Mutating an antibody Fv against Janibacter PqqD

The target was coenzyme PQQ synthesis protein D (PqqD) from Janibacter: MTPQTHWTVPRGVGWTEAADDQGRSIIYVAPLPDGPVSVLPDQSAVIWLAAVEGGGDVVDMVADVLGHHTDYVRADVEAFVAELVQRGLLRRE

The starting Fv, numbered sequentially along each chain, was: VH: QVQLVQSGAEVKKPGSSVKVSCKASGGNALQYAISWVRQAPGQGLEYLGWIWILFMLAKYNEKFKGRVTITADKSTSTAYMELSSLRSEDTAVYYCARISERDRSKDDNDYWGQGTMVTVSS VL: DVVMTQSPLSLPVTLGQPASISCRSSQSLDTYDGKIYLYWFQQRPGQSPRRLIYKVSNRQSGVPDRFSGSGSGTDFTLKISRVEAEDVGVYYCMQDLQNRYTFGQGTKLEIK

Computed backbone of the complex, before any changes:
């Protein structure tokens, strides 16, 4: 049995979801009050939403959205999540 | 369990549009896409498109692109399908369904709404 | 788009005898990961469809083991080893290549 990894947004980090011209999500996330804003478009927004609001396995959800198998996306998804953690925007529970 | 509950039957005139709702309930509603499928009387199944509510991402069958719009309200876990410029051949039962399992969830069941009859007549 | 072609479209079967339904795609459904997103649905009279088989050969929970699926590339088959009265209905194959779903025309199974 493999436990599900959970991700949370650290205290002192704010984020909001907006839409582009095609209705797709764009995420704006920053350490508050004055930290630099990171803009997460396209696949980055998908990874963020899967981690923060998805309630499921991030790699699986991203693979399903893109129409690929998990092995195709795993390395890139895990690397991006690790980068978000390194930047203090996401925290493992 | 996941439940998909659709809005009621509609009678429409040619040239008008119809908007059918599909409310998803259950613990994993955001973890999968909601598909729209229709079936004209005595005919087979025809795919219209899907939306993954969490991501607000929709994809369409090219046959219907330009006439179908699939949207959602994330706060209520409700998907909508609007078909415009209705013709008599659009008379059908319209289903919403979770039919994809590409996300590899532990729940391998599909779920279908009860169907919404849309009748297009002059 | 990938076109799914079923045969036969009408399948009268004697109760207790086997049935076989063919589904052919207009292009290979093989994927880079070795998985094939080919599905079979059953629609009993007056009911919503339900999925019987996912990814070629995997039975949904609660589907009797008399149902089996097989195939690869462009050629897929649904088999019922012994048809029962409750198996009456229409059977559809469906593919999900790159999130662009298409259904076959359906095969109406009837008891002779």

All structures and binding outcomes here were predicted by computer, not measured.

The first mutant, heavy p.Asp103Arg/p.Arg104Ser/light p.Lys35Tyr, was predicted to be affinity-enhancing and replaced the starting Fv as the parent. Heavy Arg104 had lain against target Asp60 and formed a salt bridge with target Asp64. Serine gave up both contacts, but heavy Arg103 took them over, replacing an aspartate that had grazed the like-charged target Asp64. Light Tyr35 reached target His69, whereas the lysine had had no steady partner. Reduced repulsion and added packing may both have helped.

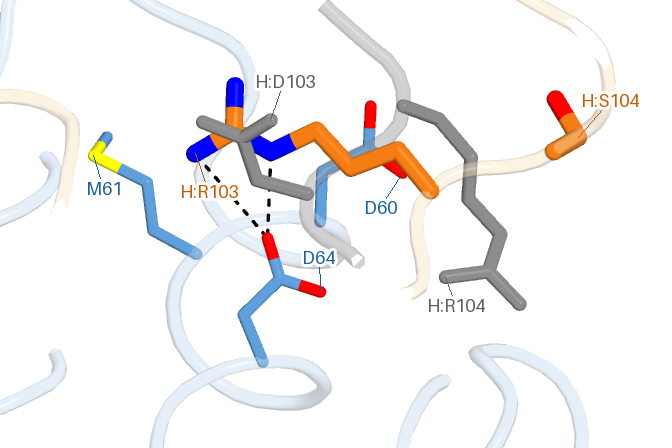
Heavy p.Asp103Arg/p.Arg104Ser near target Asp60 and Asp64, with old side chains gray, new ones orange and target residues blue. Only one of the repeated predictions is pictured each time, with dashes for its possible hydrogen bonds; the text follows the consensus of the predictions, so the two can differ.

Given heavy p.Gln31Pro/p.Phe55Asn/p.Glu101Arg/light p.Asp33Glu, the Fv was expected to fall far short of the parent in binding. Heavy Phe55, in CDR-H2, had covered a hydrophobic patch formed by the target's helical residues Val46, Leu49, Ala50 and Val65. The small, polar asparagine only skimmed it. Heavy Pro31 lacked the glutamine's hydrogen bonds to the backbone of target Gly54 and Gly55, the Fv shifted, and heavy Arg103 lost its salt bridge. New hydrogen bonds from light Glu33 to target His68 and His69 apparently did not compensate.

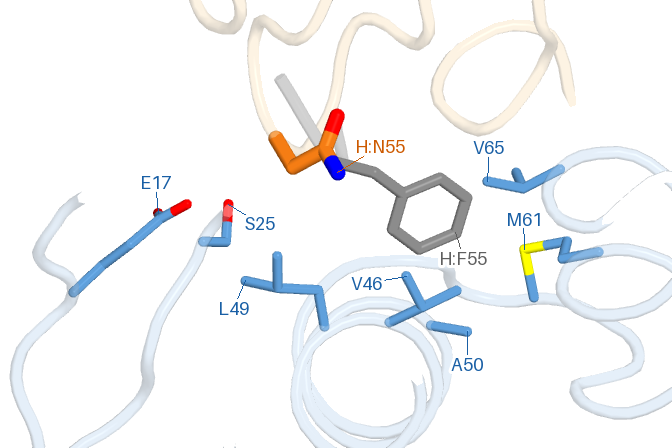
Heavy p.Phe55Asn with target Val46, Leu49, Ala50 and Val65.

Modeling suggested that, upon heavy p.Leu54Met/p.Leu57Val/p.Arg102Ser/light p.Tyr32Trp, the binder lost affinity. Heavy Met54 kept the leucine's contact with target Glu53 but left target Leu49, and heavy Ser102 bonded to target Asp64 without the arginine's reach to target Gly67. These losses probably outweighed the closer packing of heavy Val57 against target Val65 and of light Trp32 against target Tyr72.

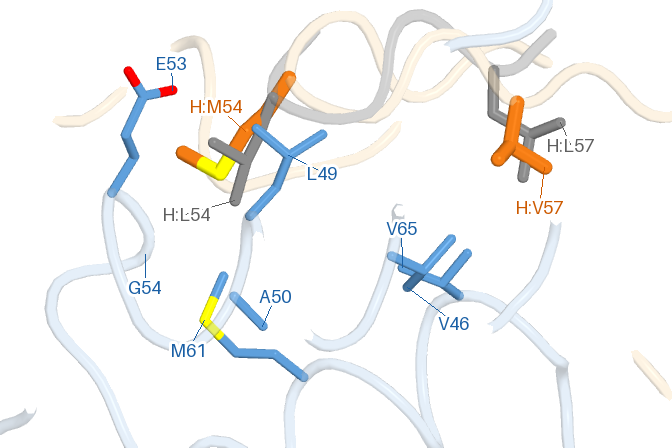
Heavy p.Leu54Met/p.Leu57Val with target Leu49, Glu53 and Val65.

Heavy p.Phe55Trp/p.Lys59Arg/p.Arg102Asn/light p.Asn99Asp greatly weakened predicted binding. The mutant could not be placed reliably on the target, so its contacts offered no explanation. Tryptophan may have fitted poorly where heavy Phe55 had sat. Light Asn99 had bonded to the backbone of target Asp64 and Val65, and a charged aspartate cannot donate hydrogen bonds as an amide does.

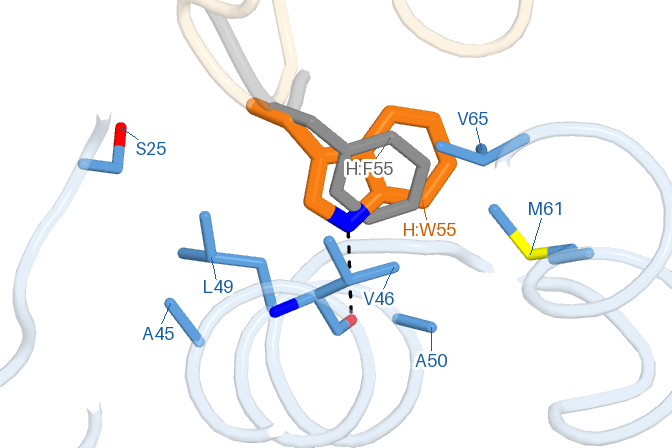
Heavy p.Phe55Trp with target Val46, Leu49, Met61 and Val65.

Heavy p.Trp50Tyr/p.Phe55His/p.Arg102Ser was classed in the prediction as strongly affinity-reducing. Heavy His55 kept a ring but, of the hydrophobic patch, held only target Leu49, perhaps because histidine is more polar than phenylalanine. Heavy Ser102 lost the arginine's hold on target Asp64 and Gly67. The Fv moved and the salt bridge from heavy Arg103 broke, although heavy Tyr50 gained a hydrogen bond to the backbone of target Val65.

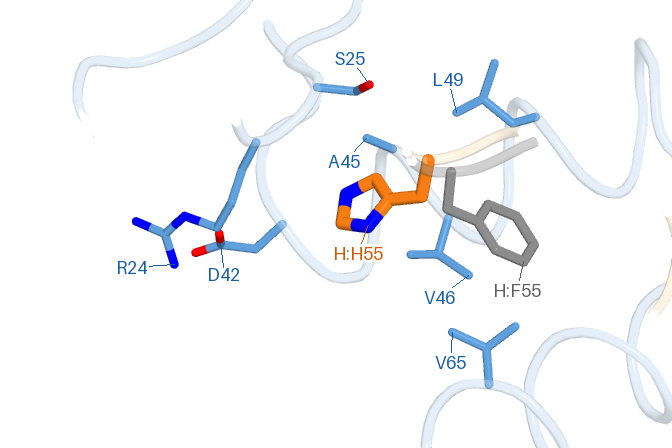
Heavy p.Phe55His with target Ser25, Val46 and Leu49.

With heavy p.Leu54Asp/p.Arg102Tyr/p.Arg103Ser/light p.Asp33Tyr, the mutant was expected to bind far less well than the parent. No trustworthy complex emerged, leaving only the parent's contacts as a guide. The mutations put a carboxylate where heavy Leu54 had met target Leu49 and Glu53, and removed both arginines beside target Asp64. Either change would plausibly suit this acidic surface poorly.

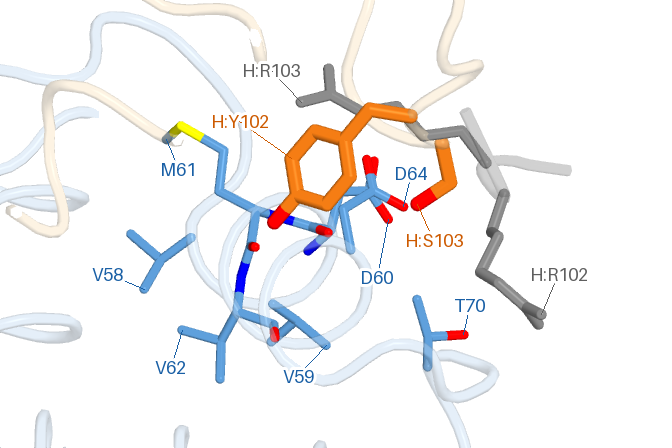
Heavy p.Arg102Tyr/p.Arg103Ser, superimposed on the parent's pose, with target Asp60 and Asp64.

Upon heavy p.Trp52Tyr/p.Met56Arg/p.Ala58Thr/p.Lys106Arg, the modeled binder gained affinity, and this mutant became the parent. Heavy Met56 had only brushed the target and heavy Lys106 had made no lasting contact, but the arginines formed salt bridges with target Glu17 and Asp60, respectively. Heavy Tyr52 kept the tryptophan's contact with target Val65 while releasing target Met61 and Asp64. Heavy Phe55 now reached target Met61, and the salt bridge to target Asp64 passed from heavy Arg103 to heavy Arg102. Heavy Thr58 had no steady partner. The added charge pairs were a likely source of the gain, though no mutation was tested alone.

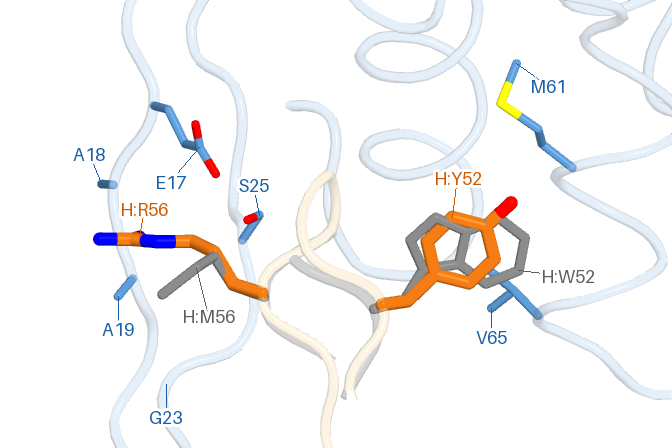
Heavy p.Trp52Tyr/p.Met56Arg with target Glu17, Met61 and Val65.

Heavy p.Tyr32His/p.Ala33Ile/light p.Asp33Tyr weakened computed binding relative to the new parent. Light Asp33 had rested against target His69 and bonded to its backbone, whereas the tyrosine turned to target Asp71. Heavy Ile33 brought a nonpolar group against the charged target Asp64, and heavy Arg102 slipped off target Asp60. Any of these could have contributed; heavy position 32 made no steady contact before or after.

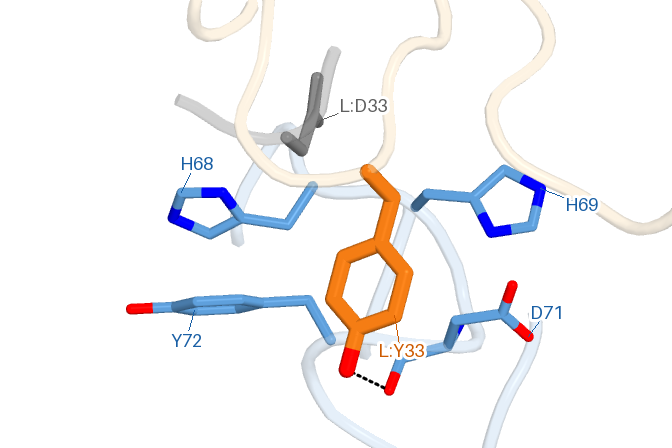
Light p.Asp33Tyr with target His69, Asp71 and Tyr72.

For heavy p.Ala29Leu/p.Gln31Lys/p.Tyr52Ile/light p.Tyr32Pro, the predicted effect was sharply affinity-reducing. Heavy Lys31 traded a hydrogen bond to the backbone of target Gly55 for a salt bridge with target Asp57. Heavy Ile52 scarcely reached target Val65, where the tyrosine had packed, and light Pro32 lost a backbone hydrogen bond to target Tyr72. Heavy Arg103 gained contacts, but heavy Arg102 lost its salt bridge. A new charge pair was evidently not enough.

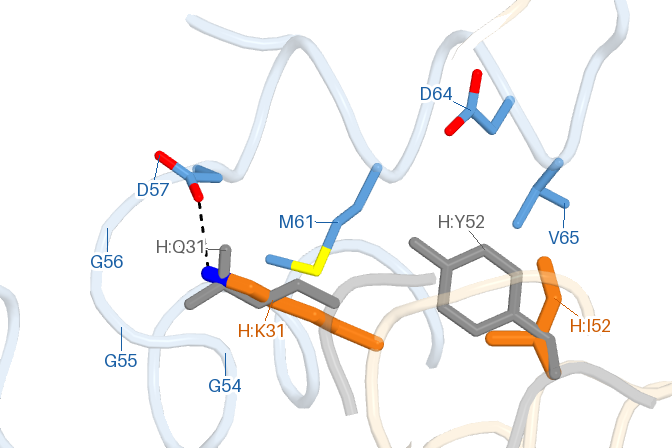
Heavy p.Gln31Lys/p.Tyr52Ile with target Gly55, Asp57 and Val65.

Given heavy p.Leu30Phe/p.Leu54Phe/p.Phe55Tyr/p.Leu57Asn, binding was expected to fall well below the parent's. Heavy Tyr55 retained most of the hydrophobic patch, and heavy Asn57 still met target Val65. However, heavy Phe54 lost target Leu49, and heavy Phe30 took over target Met61 from heavy positions 31 and 55, while heavy Gln31 lost its hydrogen bond. The added bulk may have disturbed the fit of neighboring side chains.

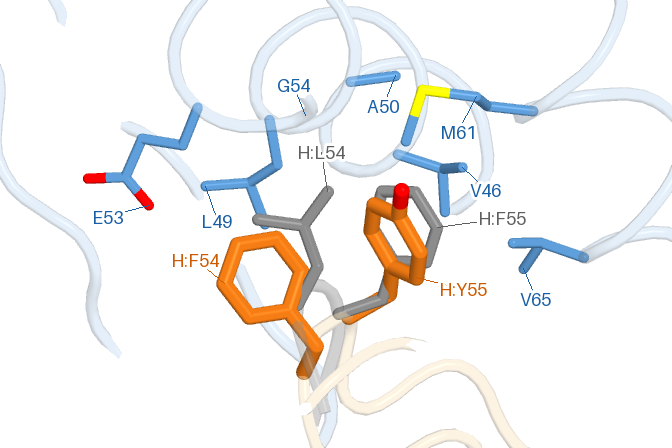
Heavy p.Leu54Phe/p.Phe55Tyr with target Leu49, Glu53 and Met61.

Modeling indicated that heavy p.Leu54Trp/p.Arg56Tyr/light p.Tyr32Asn/p.Tyr35Ser cost the binder much of its affinity. Its position on the target was too uncertain to show why. The mutations removed the charge that had paired with target Glu17 and the light-chain rings that had lain against target Tyr72 and His69, and the tryptophan may have been too large beside target Leu49.

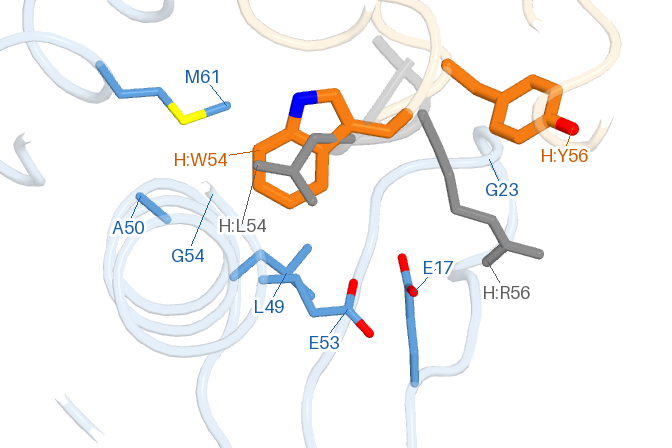
Heavy p.Leu54Trp/p.Arg56Tyr with target Glu17, Leu49 and Glu53.

Heavy p.Gln31Ile/p.Tyr52Arg/p.Ser104Asp made predicted binding weaker. Heavy Arg52 stayed against target Val65 and added a salt bridge with target Asp64, but heavy Arg103 lost its backbone hydrogen bond to that aspartate. Heavy Ile31 still touched target Met61, yet its side chain could not bond to target Gly55. Heavy Asp104, like the serine, made only glancing contact. The lost hydrogen bonds may have mattered more than the added bridge.

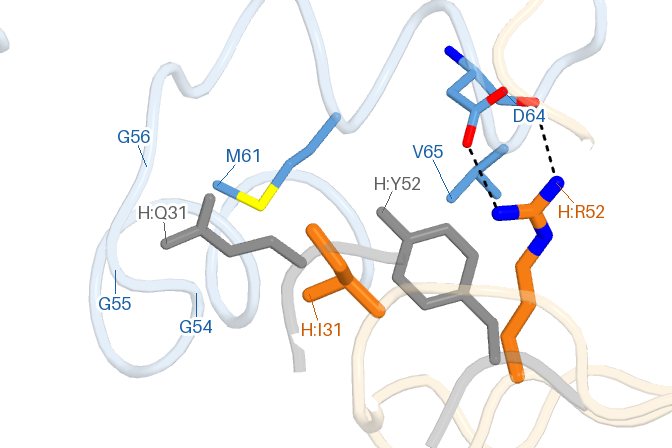
Heavy p.Gln31Ile/p.Tyr52Arg with target Gly55, Met61 and Asp64.

Heavy p.Leu30Phe/p.Tyr52Thr/p.Arg106Leu was computed to be strongly affinity-reducing. Heavy Thr52 still met target Val65, and heavy Phe30 found no stable partner. The clearer change was electrostatic: heavy Leu106 could not keep the salt bridge with target Asp60, and heavy Arg102 lost its own with target Asp64. Losing both pairs probably contributed to the drop.

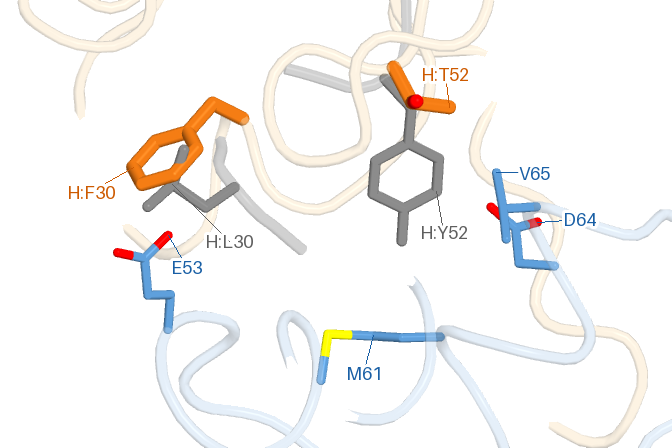
Heavy p.Leu30Phe/p.Tyr52Thr with target Glu53, Asp64 and Val65.

Carrying heavy p.Leu54Tyr/p.Phe55Pro/p.Glu101Arg, the Fv was expected to trail the parent in binding by a wide margin. Heavy Pro55 gave up target Val46, Ala50 and Val65, and heavy Tyr54 lost target Leu49. Heavy Arg101 formed a salt bridge with target Asp64, but heavy Arg56 parted from target Glu17. Proline's compact ring and constrained backbone probably suited this part of CDR-H2 poorly.

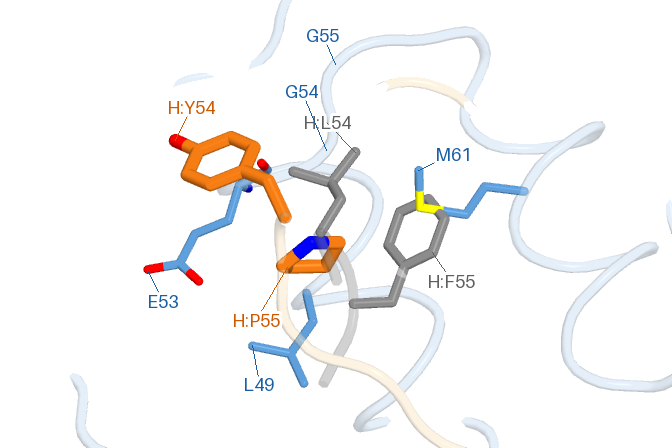
Heavy p.Leu54Tyr/p.Phe55Pro with target Leu49, Glu53 and Met61.

Modeling suggested that, after heavy p.Gln31Asn/p.Tyr52Ile/light p.Tyr32Ile, affinity fell steeply. The shorter heavy Asn31 bonded to the backbone of target Gly54 instead of Gly55, and heavy Ile52 again only grazed target Val65. Light Ile32 stayed against target Tyr72 without the backbone hydrogen bond. These modest changes did not fully explain so large an effect.

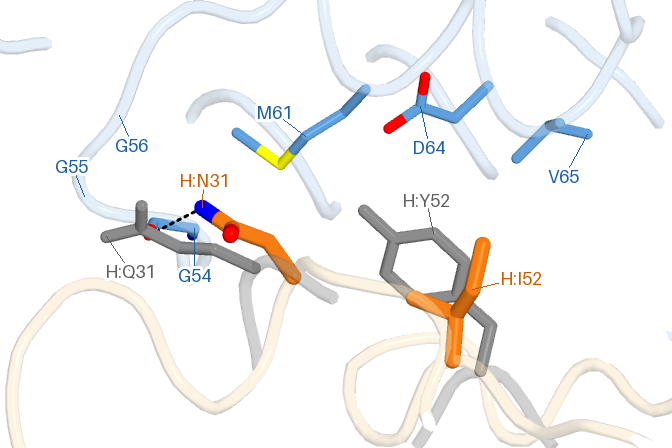
Heavy p.Gln31Asn/p.Tyr52Ile with target Gly54, Gly55 and Val65.

Heavy p.Phe55Leu/p.Arg56Pro/p.Arg102Tyr/light p.Tyr32Phe severely weakened modeled binding. Heavy Leu55 merely brushed target Leu49, suggesting that hydrophobicity alone did not replace the phenyl ring. The salt bridges to target Glu17 and Asp64 disappeared with the arginines, however, and light Phe32 lost the backbone hydrogen bond to target Tyr72, so no single cause could be assigned.

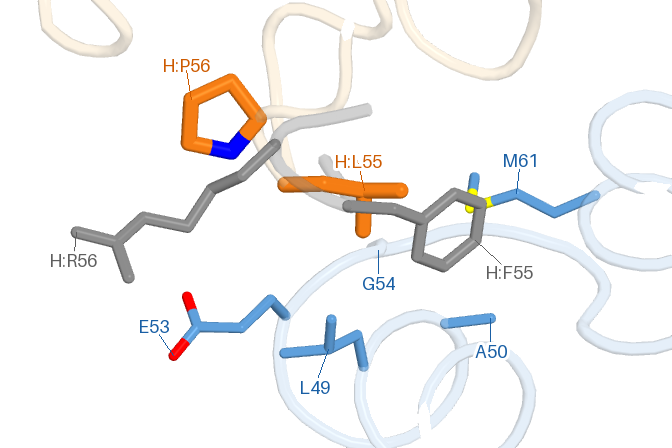
Heavy p.Phe55Leu/p.Arg56Pro with target Leu49, Ala50 and Met61.

The best design was therefore the seventh mutant, which carried heavy p.Trp52Tyr/p.Met56Arg/p.Ala58Thr/p.Asp103Arg/p.Arg104Ser/p.Lys106Arg/light p.Lys35Tyr. It was predicted to bind far better than the starting Fv, with moderate confidence in the modeled interface.

Its sequence was: VH: QVQLVQSGAEVKKPGSSVKVSCKASGGNALQYAISWVRQAPGQGLEYLGWIYILFRLTKYNEKFKGRVTITADKSTSTAYMELSSLRSEDTAVYYCARISERRSSRDDNDYWGQGTMVTVSS VL: DVVMTQSPLSLPVTLGQPASISCRSSQSLDTYDGYIYLYWFQQRPGQSPRRLIYKVSNRQSGVPDRFSGSGSGTDFTLKISRVEAEDVGVYYCMQDLQNRYTFGQGTKLEIK

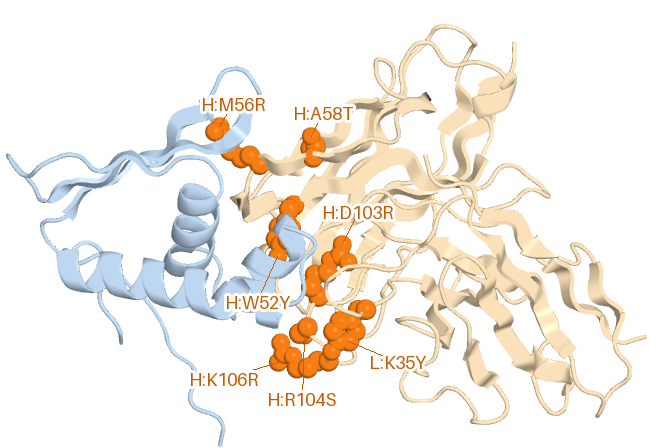
The final complex, with the target pale blue, the Fv pale orange and side chains that differ from the start as orange spheres.

Taken together, the predictions favored a fitted hydrophobic center in CDR-H2: heavy Phe55 on target Val46, Leu49, Ala50, Met61 and Val65, heavy Leu54 on target Leu49, and an aromatic residue at heavy position 52 on target Val65. Around it they favored positive charge, with heavy Arg56, Lys74, Arg102 and Arg106 pairing with target Glu17, Glu53, Asp64 and Asp60, respectively, and heavy Arg103 lying alongside. Heavy Gln31 and light Asp33 and Asn99 supplied hydrogen bonds to the target backbone, while light Tyr32 and Tyr35 set rings against target Tyr72 and His69.

Because mutations always came in groups, each preference remained an inference. The predictions argued against replacing heavy Phe55, even with another aromatic residue, against bulk or negative charge at heavy position 54, against small branched residues at heavy position 52, and against removing the interface arginines. They did not favor new salt bridges that came with a loss of central packing or backbone hydrogen bonds.